# Reading a nanobody's interface with a STAS domain

The binder covers a surface of a STAS domain-containing protein made up of a strand, the loop leading into it, and a neighbouring loop and helix. The strand offers backbone hydrogen bonds, while the helix presents both nonpolar and acidic side chains.

Target sequence: MDQEGQDPTFTATGAVDGDRVVVTVTGEVDMSTAGALFETATPERITGATIDLRAVTFFDSAAIHTLIRLAERYPETLEVIPSERVRRVLDISGLGGQPWLRSH

Starting nanobody: QVQLQESGGGLVQPGGSLRLSCAASGSTFSIKKLGWYRQDPGKGRELVALIFSNGSPQYAGSVKGRFTISRDNAKNTVYLEMSSLKPEDTAVYYCNALYSDGTLTIRGFWGQGTQVTVSS

Modelled complex:
Amino acid sequence: MDQEGQDPTFTATGAVDGDRVVVTVTGEVDMSTAGALFETATPERITGATIDLRAVTFFDSAAIHTLIRLAERYPETLEVIPSERVRRVLDISGLGGQPWLRSH
Amino acid sequence: QVQLQESGGGLVQPGGSLRLSCAASGSTFSIKKLGWYRQDPGKGRELVALIFSNGSPQYAGSVKGRFTISRDNAKNTVYLEMSSLKPEDTAVYYCNALYSDGTLTIRGFWGQGTQVTVSS
Repeated sequence: MDQEGQDPTFTATGAVDGDRVVVTVTGEVDMSTAGALFETATPERITGATIDLRAVTFFDSAAIHTLIRLAERYPETLEVIPSERVRRVLDISGLGGQPWLRSH
Repeated sequence: QVQLQESGGGLVQPGGSLRLSCAASGSTFSIKKLGWYRQDPGKGRELVALIFSNGSPQYAGSVKGRFTISRDNAKNTVYLEMSSLKPEDTAVYYCNALYSDGTLTIRGFWGQGTQVTVSS
């Protein structure tokens, strides 16, 4: 009953609007996928990014490091939209008050 | 739409060799990265080896010099040649693939796993 192919465990989709990119992420962000998130969020000629993590189901230390790298790349122009799960992970890691983290 | 199938696992003596294969099927997208991860029961998966679209490999320190990753683009298959195997290499080995659809979308997939057991 599972012979019709596999659904992806991770998707990152970028949408460029002018000099900003909106990246929508679904599924698991871990050591195997965090680099893909960074790549999708840093196309050429982009000066700001919105990272929509509302559909993310797993988010670990590799994912946190990637958000920190993105904040360094976009020091005043990064926005991250967390899910409740991502927010809890960031809170536990001491990052719940970061200026790039949308409060709700 | 995409299936990853691992093969080549088995039981081997310490010092022995195995070749793992991961065949990708059903994809109309270009593969950006292929790799092998492994997992002991009750532990997280750890990276073993990666190969990128340009052919560049990356290895975990614990397998450098003993394992070789390669790919055959014509067969959409990645290989892991494992030599000088140790009991600590015992694990389920999983194939992982990232591919893109030619736009700004990247998708990730896991295979079902193949068991490697190294014991006397």

Residues are numbered sequentially along each chain, without an antibody numbering scheme. All structures and changes in binding here are computed rather than measured.

The binder's CDR3 loop pairs with the target strand between Thr9 and Gly14, supported by CDR1 and framework contacts. Every mutation is in the binder, and each variant is compared with the template, the best design so far.

## 1. p.Arg107Lys

Does p.Arg107Lys, in CDR3, reduce affinity for the target? No, predicted affinity seems steady. Arginine rests against target Pro8, and lysine keeps that contact while also reaching Thr11. One long, positive side chain apparently substitutes for the other, and the template stays as it is.

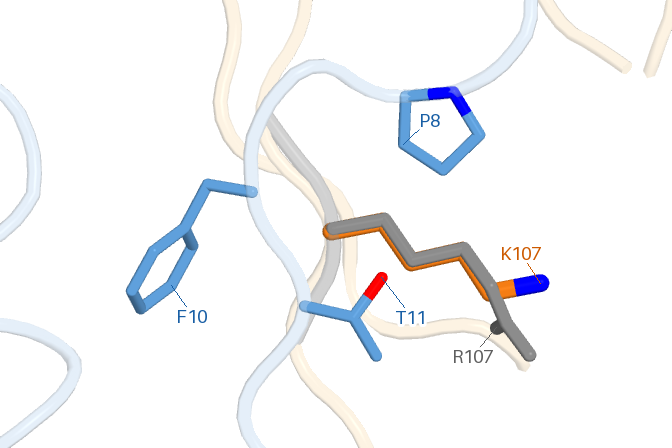
Binder p.Arg107Lys (old side chain gray, new orange) with target Pro8, Phe10 and Thr11 (blue). Each close-up shows one of several predicted models, with close polar atoms joined by dashes; the text follows the consensus of the predictions, so the two can differ.

## 2. p.Gly108Ser

Would p.Gly108Ser, in CDR3, make the binder better? Probably not; it looks worse in the prediction. Glycine pairs with the backbones of target Thr9 and Phe10. Serine adds side-chain hydrogen bonds but loses the backbone pairing with Thr9, and binder Val2 releases target Gln6. The added bulk may disturb the strand's fit.

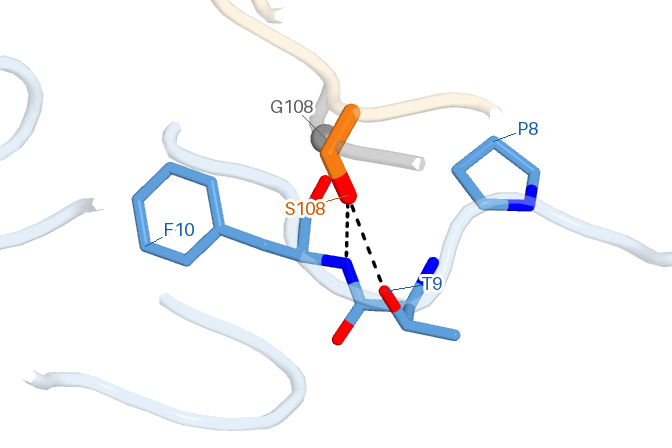
Binder p.Gly108Ser with target Pro8, Thr9 and Phe10.

## 3. p.Leu104Pro

Does p.Leu104Pro, in CDR3, favour or disfavour binding? It is predicted to do neither. Proline gives up leucine's packing against target Gly14 but preserves the backbone hydrogen bond, which it can still accept through its carbonyl. The template keeps leucine.

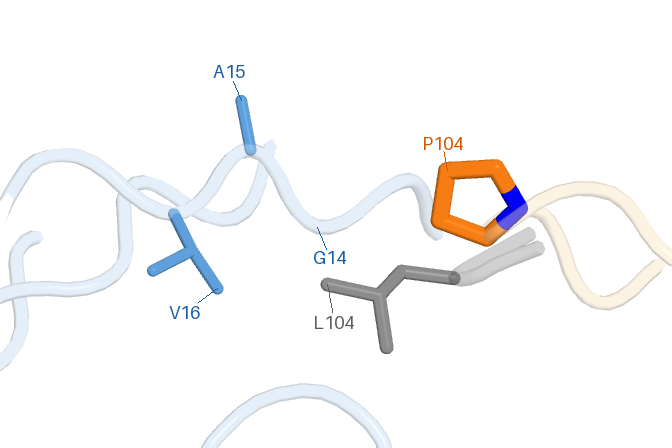
Binder p.Leu104Pro with target Gly14, Ala15 and Val16.

## 4. p.Arg107Leu and p.Gly108Lys

Do p.Arg107Leu and p.Gly108Lys together compromise binding? Yes, predicted binding is severely compromised. The original residues engage target Pro8, Thr9 and Phe10, whereas this variant cannot be placed reliably on the target. Lysine may crowd the paired backbones, although the two mutations' effects cannot be separated.

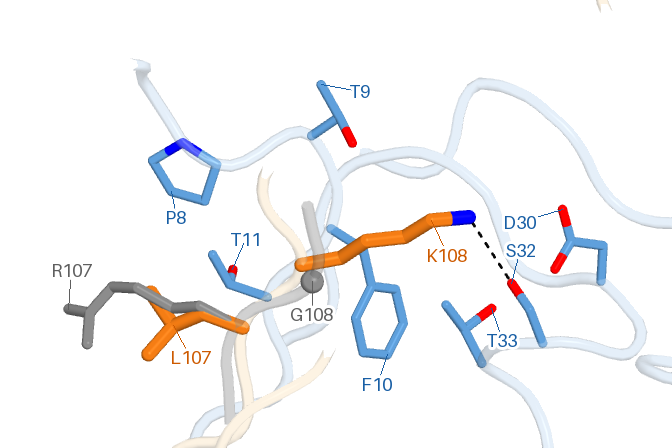
Binder p.Arg107Leu and p.Gly108Lys with target Pro8 to Thr11, Asp30, Ser32 and Thr33.

## 5. p.Leu104Pro and p.Arg107Thr

Is p.Leu104Pro with p.Arg107Thr a gain, a loss or neutral for binding? A predicted loss. Pro104 still holds target Gly14, and Thr107 touches target Pro8 and Thr11, but binder Trp110 loses its hydrogen bond to target Gln6. Since proline alone is tolerated, suspicion falls on the short, uncharged threonine or on the combination.

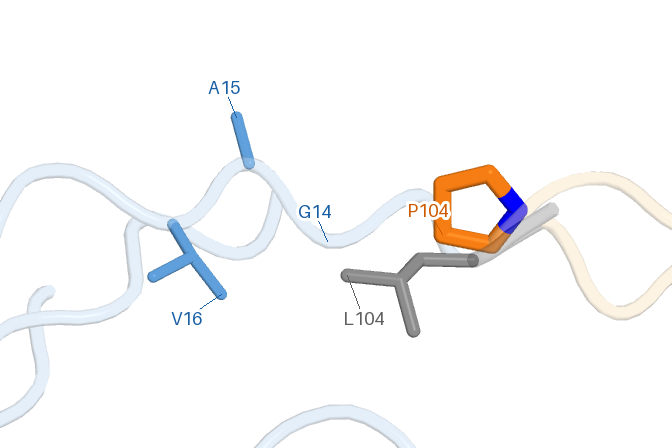
Binder p.Leu104Pro beside target Gly14, Ala15 and Val16.

## 6. p.Thr105Phe

Does p.Thr105Phe, in CDR3, reduce affinity? Yes, modelled affinity seems to fall sharply. Threonine hydrogen-bonds to target Thr13, while phenylalanine can only lean against it. New packing elsewhere, on target Met31 and Pro43, does not compensate. A small polar side chain seems to suit this neighbour better than a large ring.

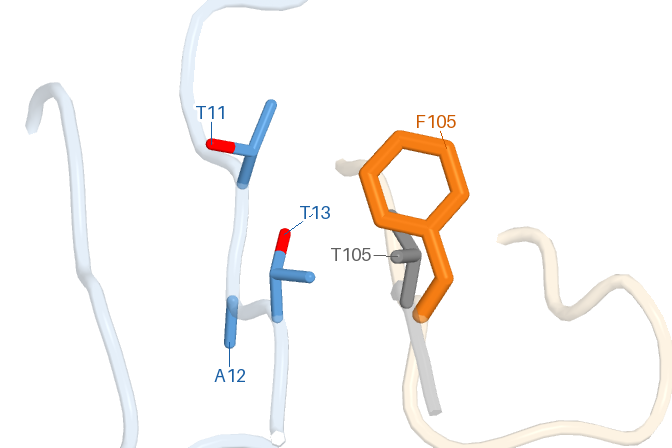
Binder p.Thr105Phe with target Thr11, Ala12 and Thr13.

## 7. p.Thr105Tyr and p.Ile106Arg

Would p.Thr105Tyr with p.Ile106Arg improve the binder? Probably not; the prediction looks far worse. The binder shifts, and Tyr105 leaves target Thr13 to take over Ile106's contacts with target Ala12 and Ala36. Arg106 forms a salt bridge with target Asp2, while backbone bonds to target Gln6 and Gly14 disappear. A charge in isoleucine's nonpolar site may push CDR3 out of register, though tyrosine could contribute too.

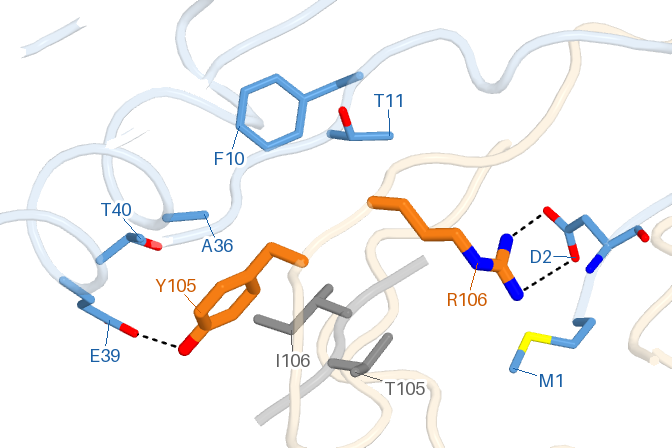
Binder p.Thr105Tyr and p.Ile106Arg, with the old binder laid onto the new pose, near target Asp2, Thr11, Ala36 and Glu39.

## 8. p.Asn96Tyr and p.Arg107His

Do the CDR3 mutations p.Asn96Tyr and p.Arg107His favour or disfavour binding? They are predicted to disfavour it strongly. In the template, Asn96 only grazes target Ser32, and Arg107 lies against target Pro8. With both rings introduced, no dependable arrangement emerges, so contacts cannot tell us which is responsible.

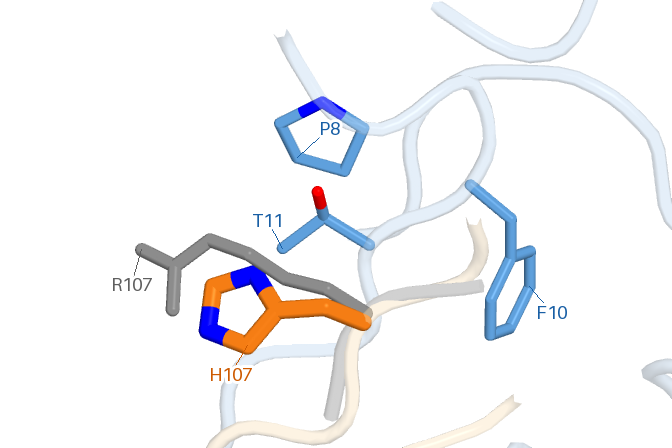
Binder p.Arg107His with target Pro8, Phe10 and Thr11.

## 9. p.Ile106Leu

Does p.Ile106Leu, in CDR3, compromise binding? It doesn't; it strengthens predicted binding. Like isoleucine, leucine pairs with the backbone of target Ala12 and sits against Ala36. In addition, binder Leu98 now meets target Phe10 and Ala36. Moving the side chain's branch point outward may let this nonpolar cluster settle more snugly. This variant becomes the template.

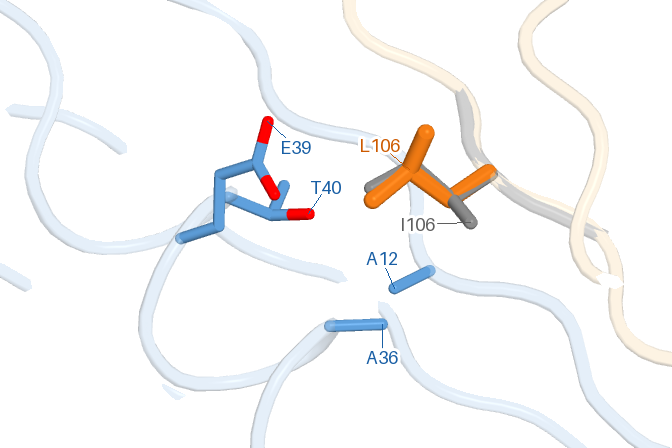
Binder p.Ile106Leu with target Ala12, Ala36, Glu39 and Thr40.

## 10. p.Ser100Arg and p.Arg107Lys

Is p.Ser100Arg with p.Arg107Lys a gain, a loss or neutral? A large predicted loss of binding. In the template's CDR3, Ser100 has no lasting target contact and Arg107 touches target Pro8; the variant has no trustworthy placement. Lys107 is tolerated in the starting design, which points tentatively to Arg100.

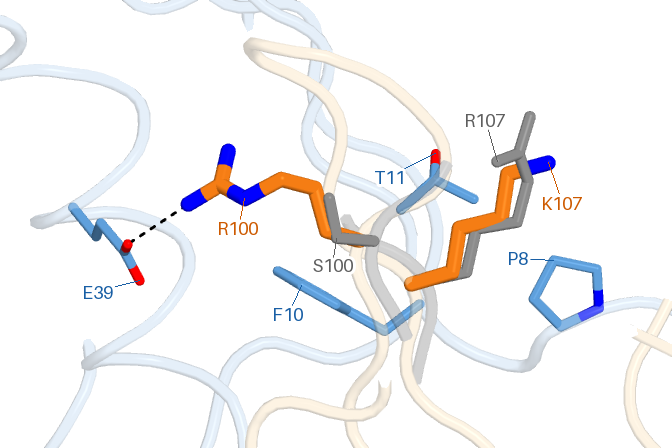
Binder p.Ser100Arg and p.Arg107Lys with target Pro8, Phe10, Thr11 and Glu39.

## 11. p.Thr103Pro and p.Phe109Leu

Do p.Thr103Pro and p.Phe109Leu, both in CDR3, reduce affinity? No, predicted affinity seems to increase. Position 103 makes no persistent contact before or after, and Leu109 keeps phenylalanine's contact with target Gln6 but not Asp7 or Pro8.

Elsewhere, binder Leu106 reaches target Glu39, and binder Arg107 gains packing and a hydrogen bond with target Thr11. Against that, binder Lys32 loses its salt bridge to target Glu39, and contacts with target Phe10 and Thr13 lapse. Proline might stiffen the loop, but these mixed changes do not clearly explain the gain, and neither mutation is tested alone. Both enter the template.

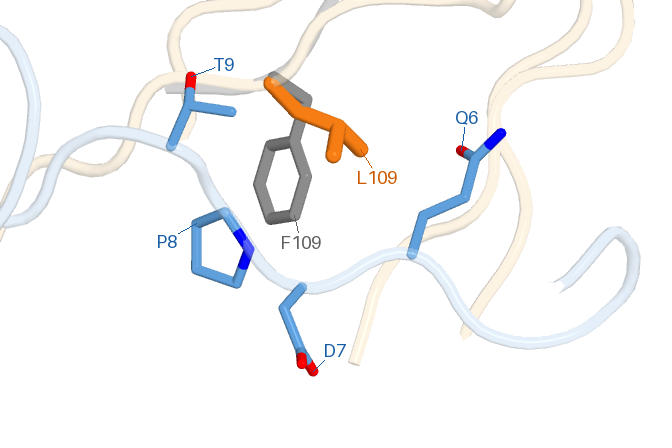
Binder p.Phe109Leu with target Gln6, Asp7, Pro8 and Thr9.

## 12. p.Ser100Arg

Would p.Ser100Arg alone make the binder better? Probably not; predicted binding looks much worse. Where serine has no regular partner, arginine forms a salt bridge with target Glu39 and a hydrogen bond with Thr40. However, the binder shifts, and its Leu4, Lys33 and Tyr37 lose contacts with target Gln6, Ser32 and Met31, respectively. An attractive local charge pair appears to cost the wider fit.

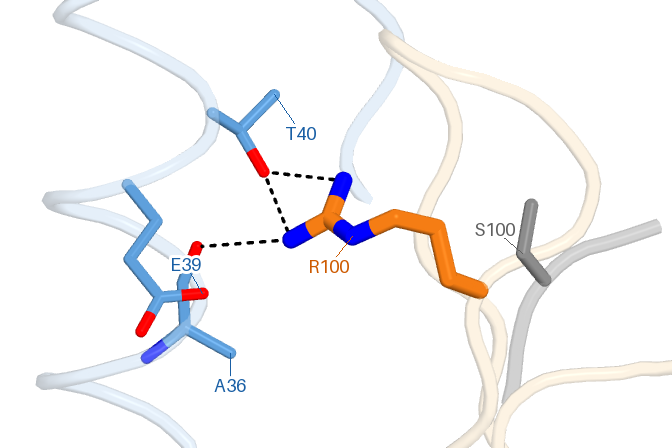
Binder p.Ser100Arg with target Ala36, Glu39 and Thr40.

## 13. p.Leu104His

Does p.Leu104His favour or disfavour binding? It heavily disfavours modelled binding. Histidine retains leucine's backbone bond and packing with target Gly14, while binder Leu106 loses touch with target Glu39. A polar ring may suit this spot less than nonpolar leucine or proline, but the contacts hardly explain so large a drop.

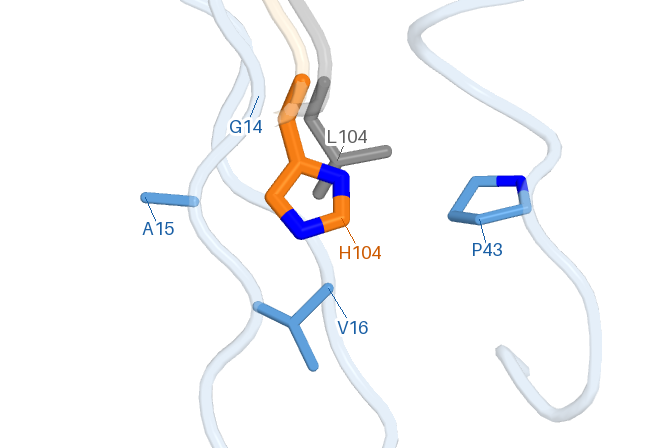
Binder p.Leu104His with target Gly14, Ala15, Val16 and Pro43.

## 14. p.Arg107Leu and p.Gly108Glu

Does p.Arg107Leu with p.Gly108Glu compromise binding? Yes, binding is expected to suffer greatly. The template residues hold target Pro8 through Thr11, but the variant finds no convincing position. As in variant 4, the cause could be bulk at 108, the loss of Arg107, or both.

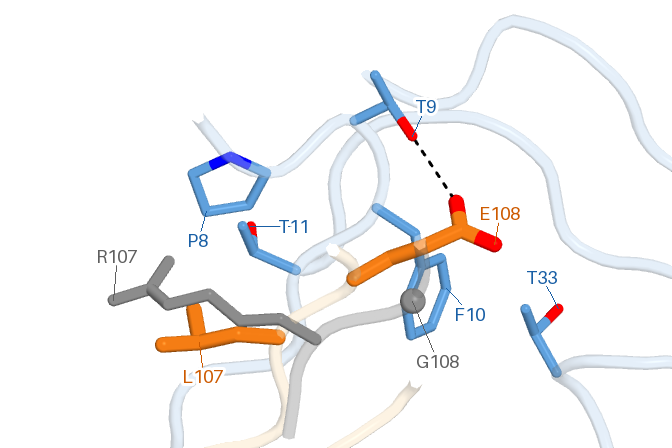
Binder p.Arg107Leu and p.Gly108Glu with target Pro8 to Thr11 and Thr33.

## 15. p.Gly108Ser

On the current template, is p.Gly108Ser a gain, a loss or neutral? Neutral, by prediction. This time serine preserves glycine's backbone pairing with both target Thr9 and Phe10, and nestles against Phe10. The contrast with variant 2 suggests that serine is tolerated when the pairing survives. The template keeps glycine.

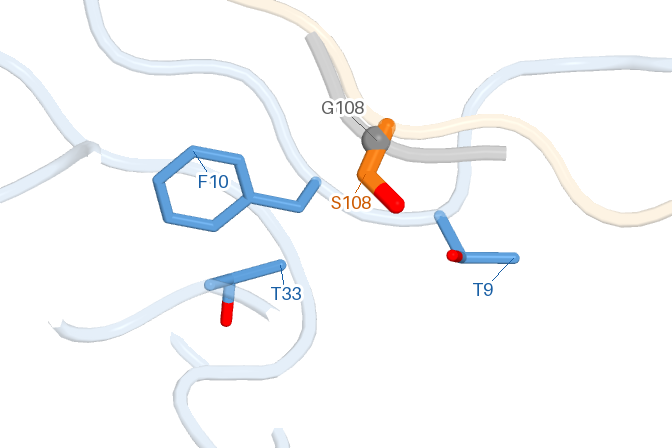
Binder p.Gly108Ser with target Thr9, Phe10 and Thr33.

## 16. p.Arg107Lys

Does p.Arg107Lys reduce this template's affinity? No, computed affinity seems steady. Lysine keeps arginine's packing against target Pro8 and Thr11 but loses the hydrogen bond to Thr11. Binder Lys32 regains its salt bridge with target Glu39, perhaps offsetting that loss. Arginine stays.

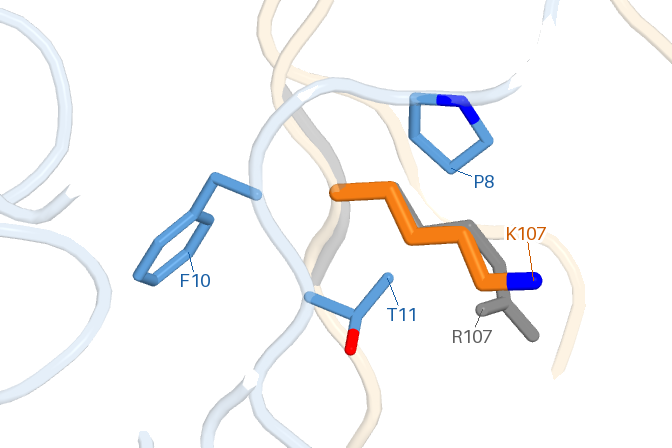
Binder p.Arg107Lys beside target Pro8, Phe10 and Thr11.

## 17. p.Arg107Tyr

Would p.Arg107Tyr make the binder better? Probably not; it looks far worse in the model. Tyrosine still touches target Pro8 and Thr11, but the Thr11 hydrogen bond goes, as does binder Leu106's contact with target Glu39. Lysine manages without that bond, so lost charge or flexibility is the likelier explanation.

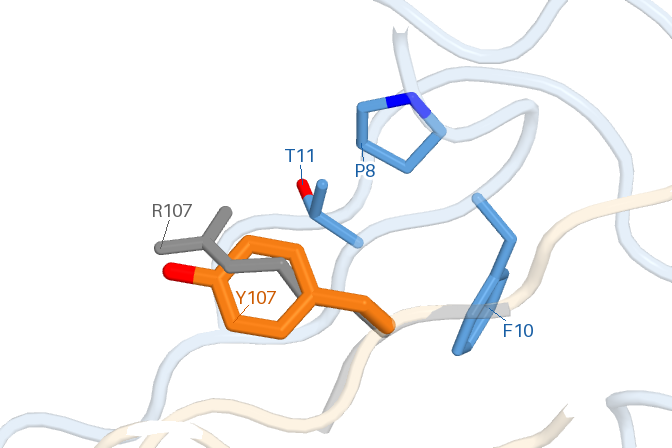
Binder p.Arg107Tyr with target Pro8, Phe10 and Thr11.

## What this target wants from a binder

The best design is variant 11, which carries p.Thr103Pro, p.Ile106Leu and p.Phe109Leu. It is predicted to bind far better than the starting nanobody, and its interface is modelled with confidence.

Final sequence: QVQLQESGGGLVQPGGSLRLSCAASGSTFSIKKLGWYRQDPGKGRELVALIFSNGSPQYAGSVKGRFTISRDNAKNTVYLEMSSLKPEDTAVYYCNALYSDGPLTLRGLWGQGTQVTVSS

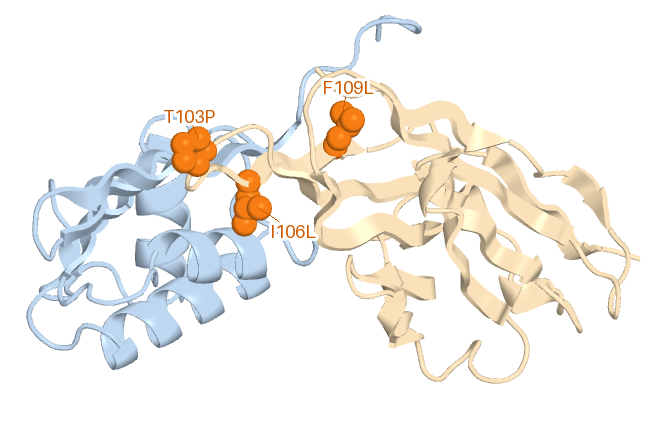
The final complex, with the target pale blue, the binder pale orange and side chains that differ from the start as orange spheres.

The predictions favour a CDR3 whose positions 104, 106 and 108 pair with the backbone of target Gly14, Ala12 and Thr9–Phe10. Around it, binder Leu4 and Leu109 hold target Gln6, while binder Lys33, Tyr37 and Trp110 gather at target Ser32.

For side chains, they favour leucine at 106, joining binder Leu98 against target Ala36, and glycine at 108, where serine is tolerated only in some settings. Position 107 suits flexible, positive arginine or lysine, 105 suits threonine, and 104 suits leucine, with proline tolerated on its own. Pro103 and Leu109 are supported only as a pair.

The predictions argue against aromatic rings at 104, 105 and 107, and against arginine at 100. Large charged residues at 106 or 108 also look risky, though they appear only alongside other mutations. Here, a new salt bridge does not repay a shift that breaks the existing backbone contacts.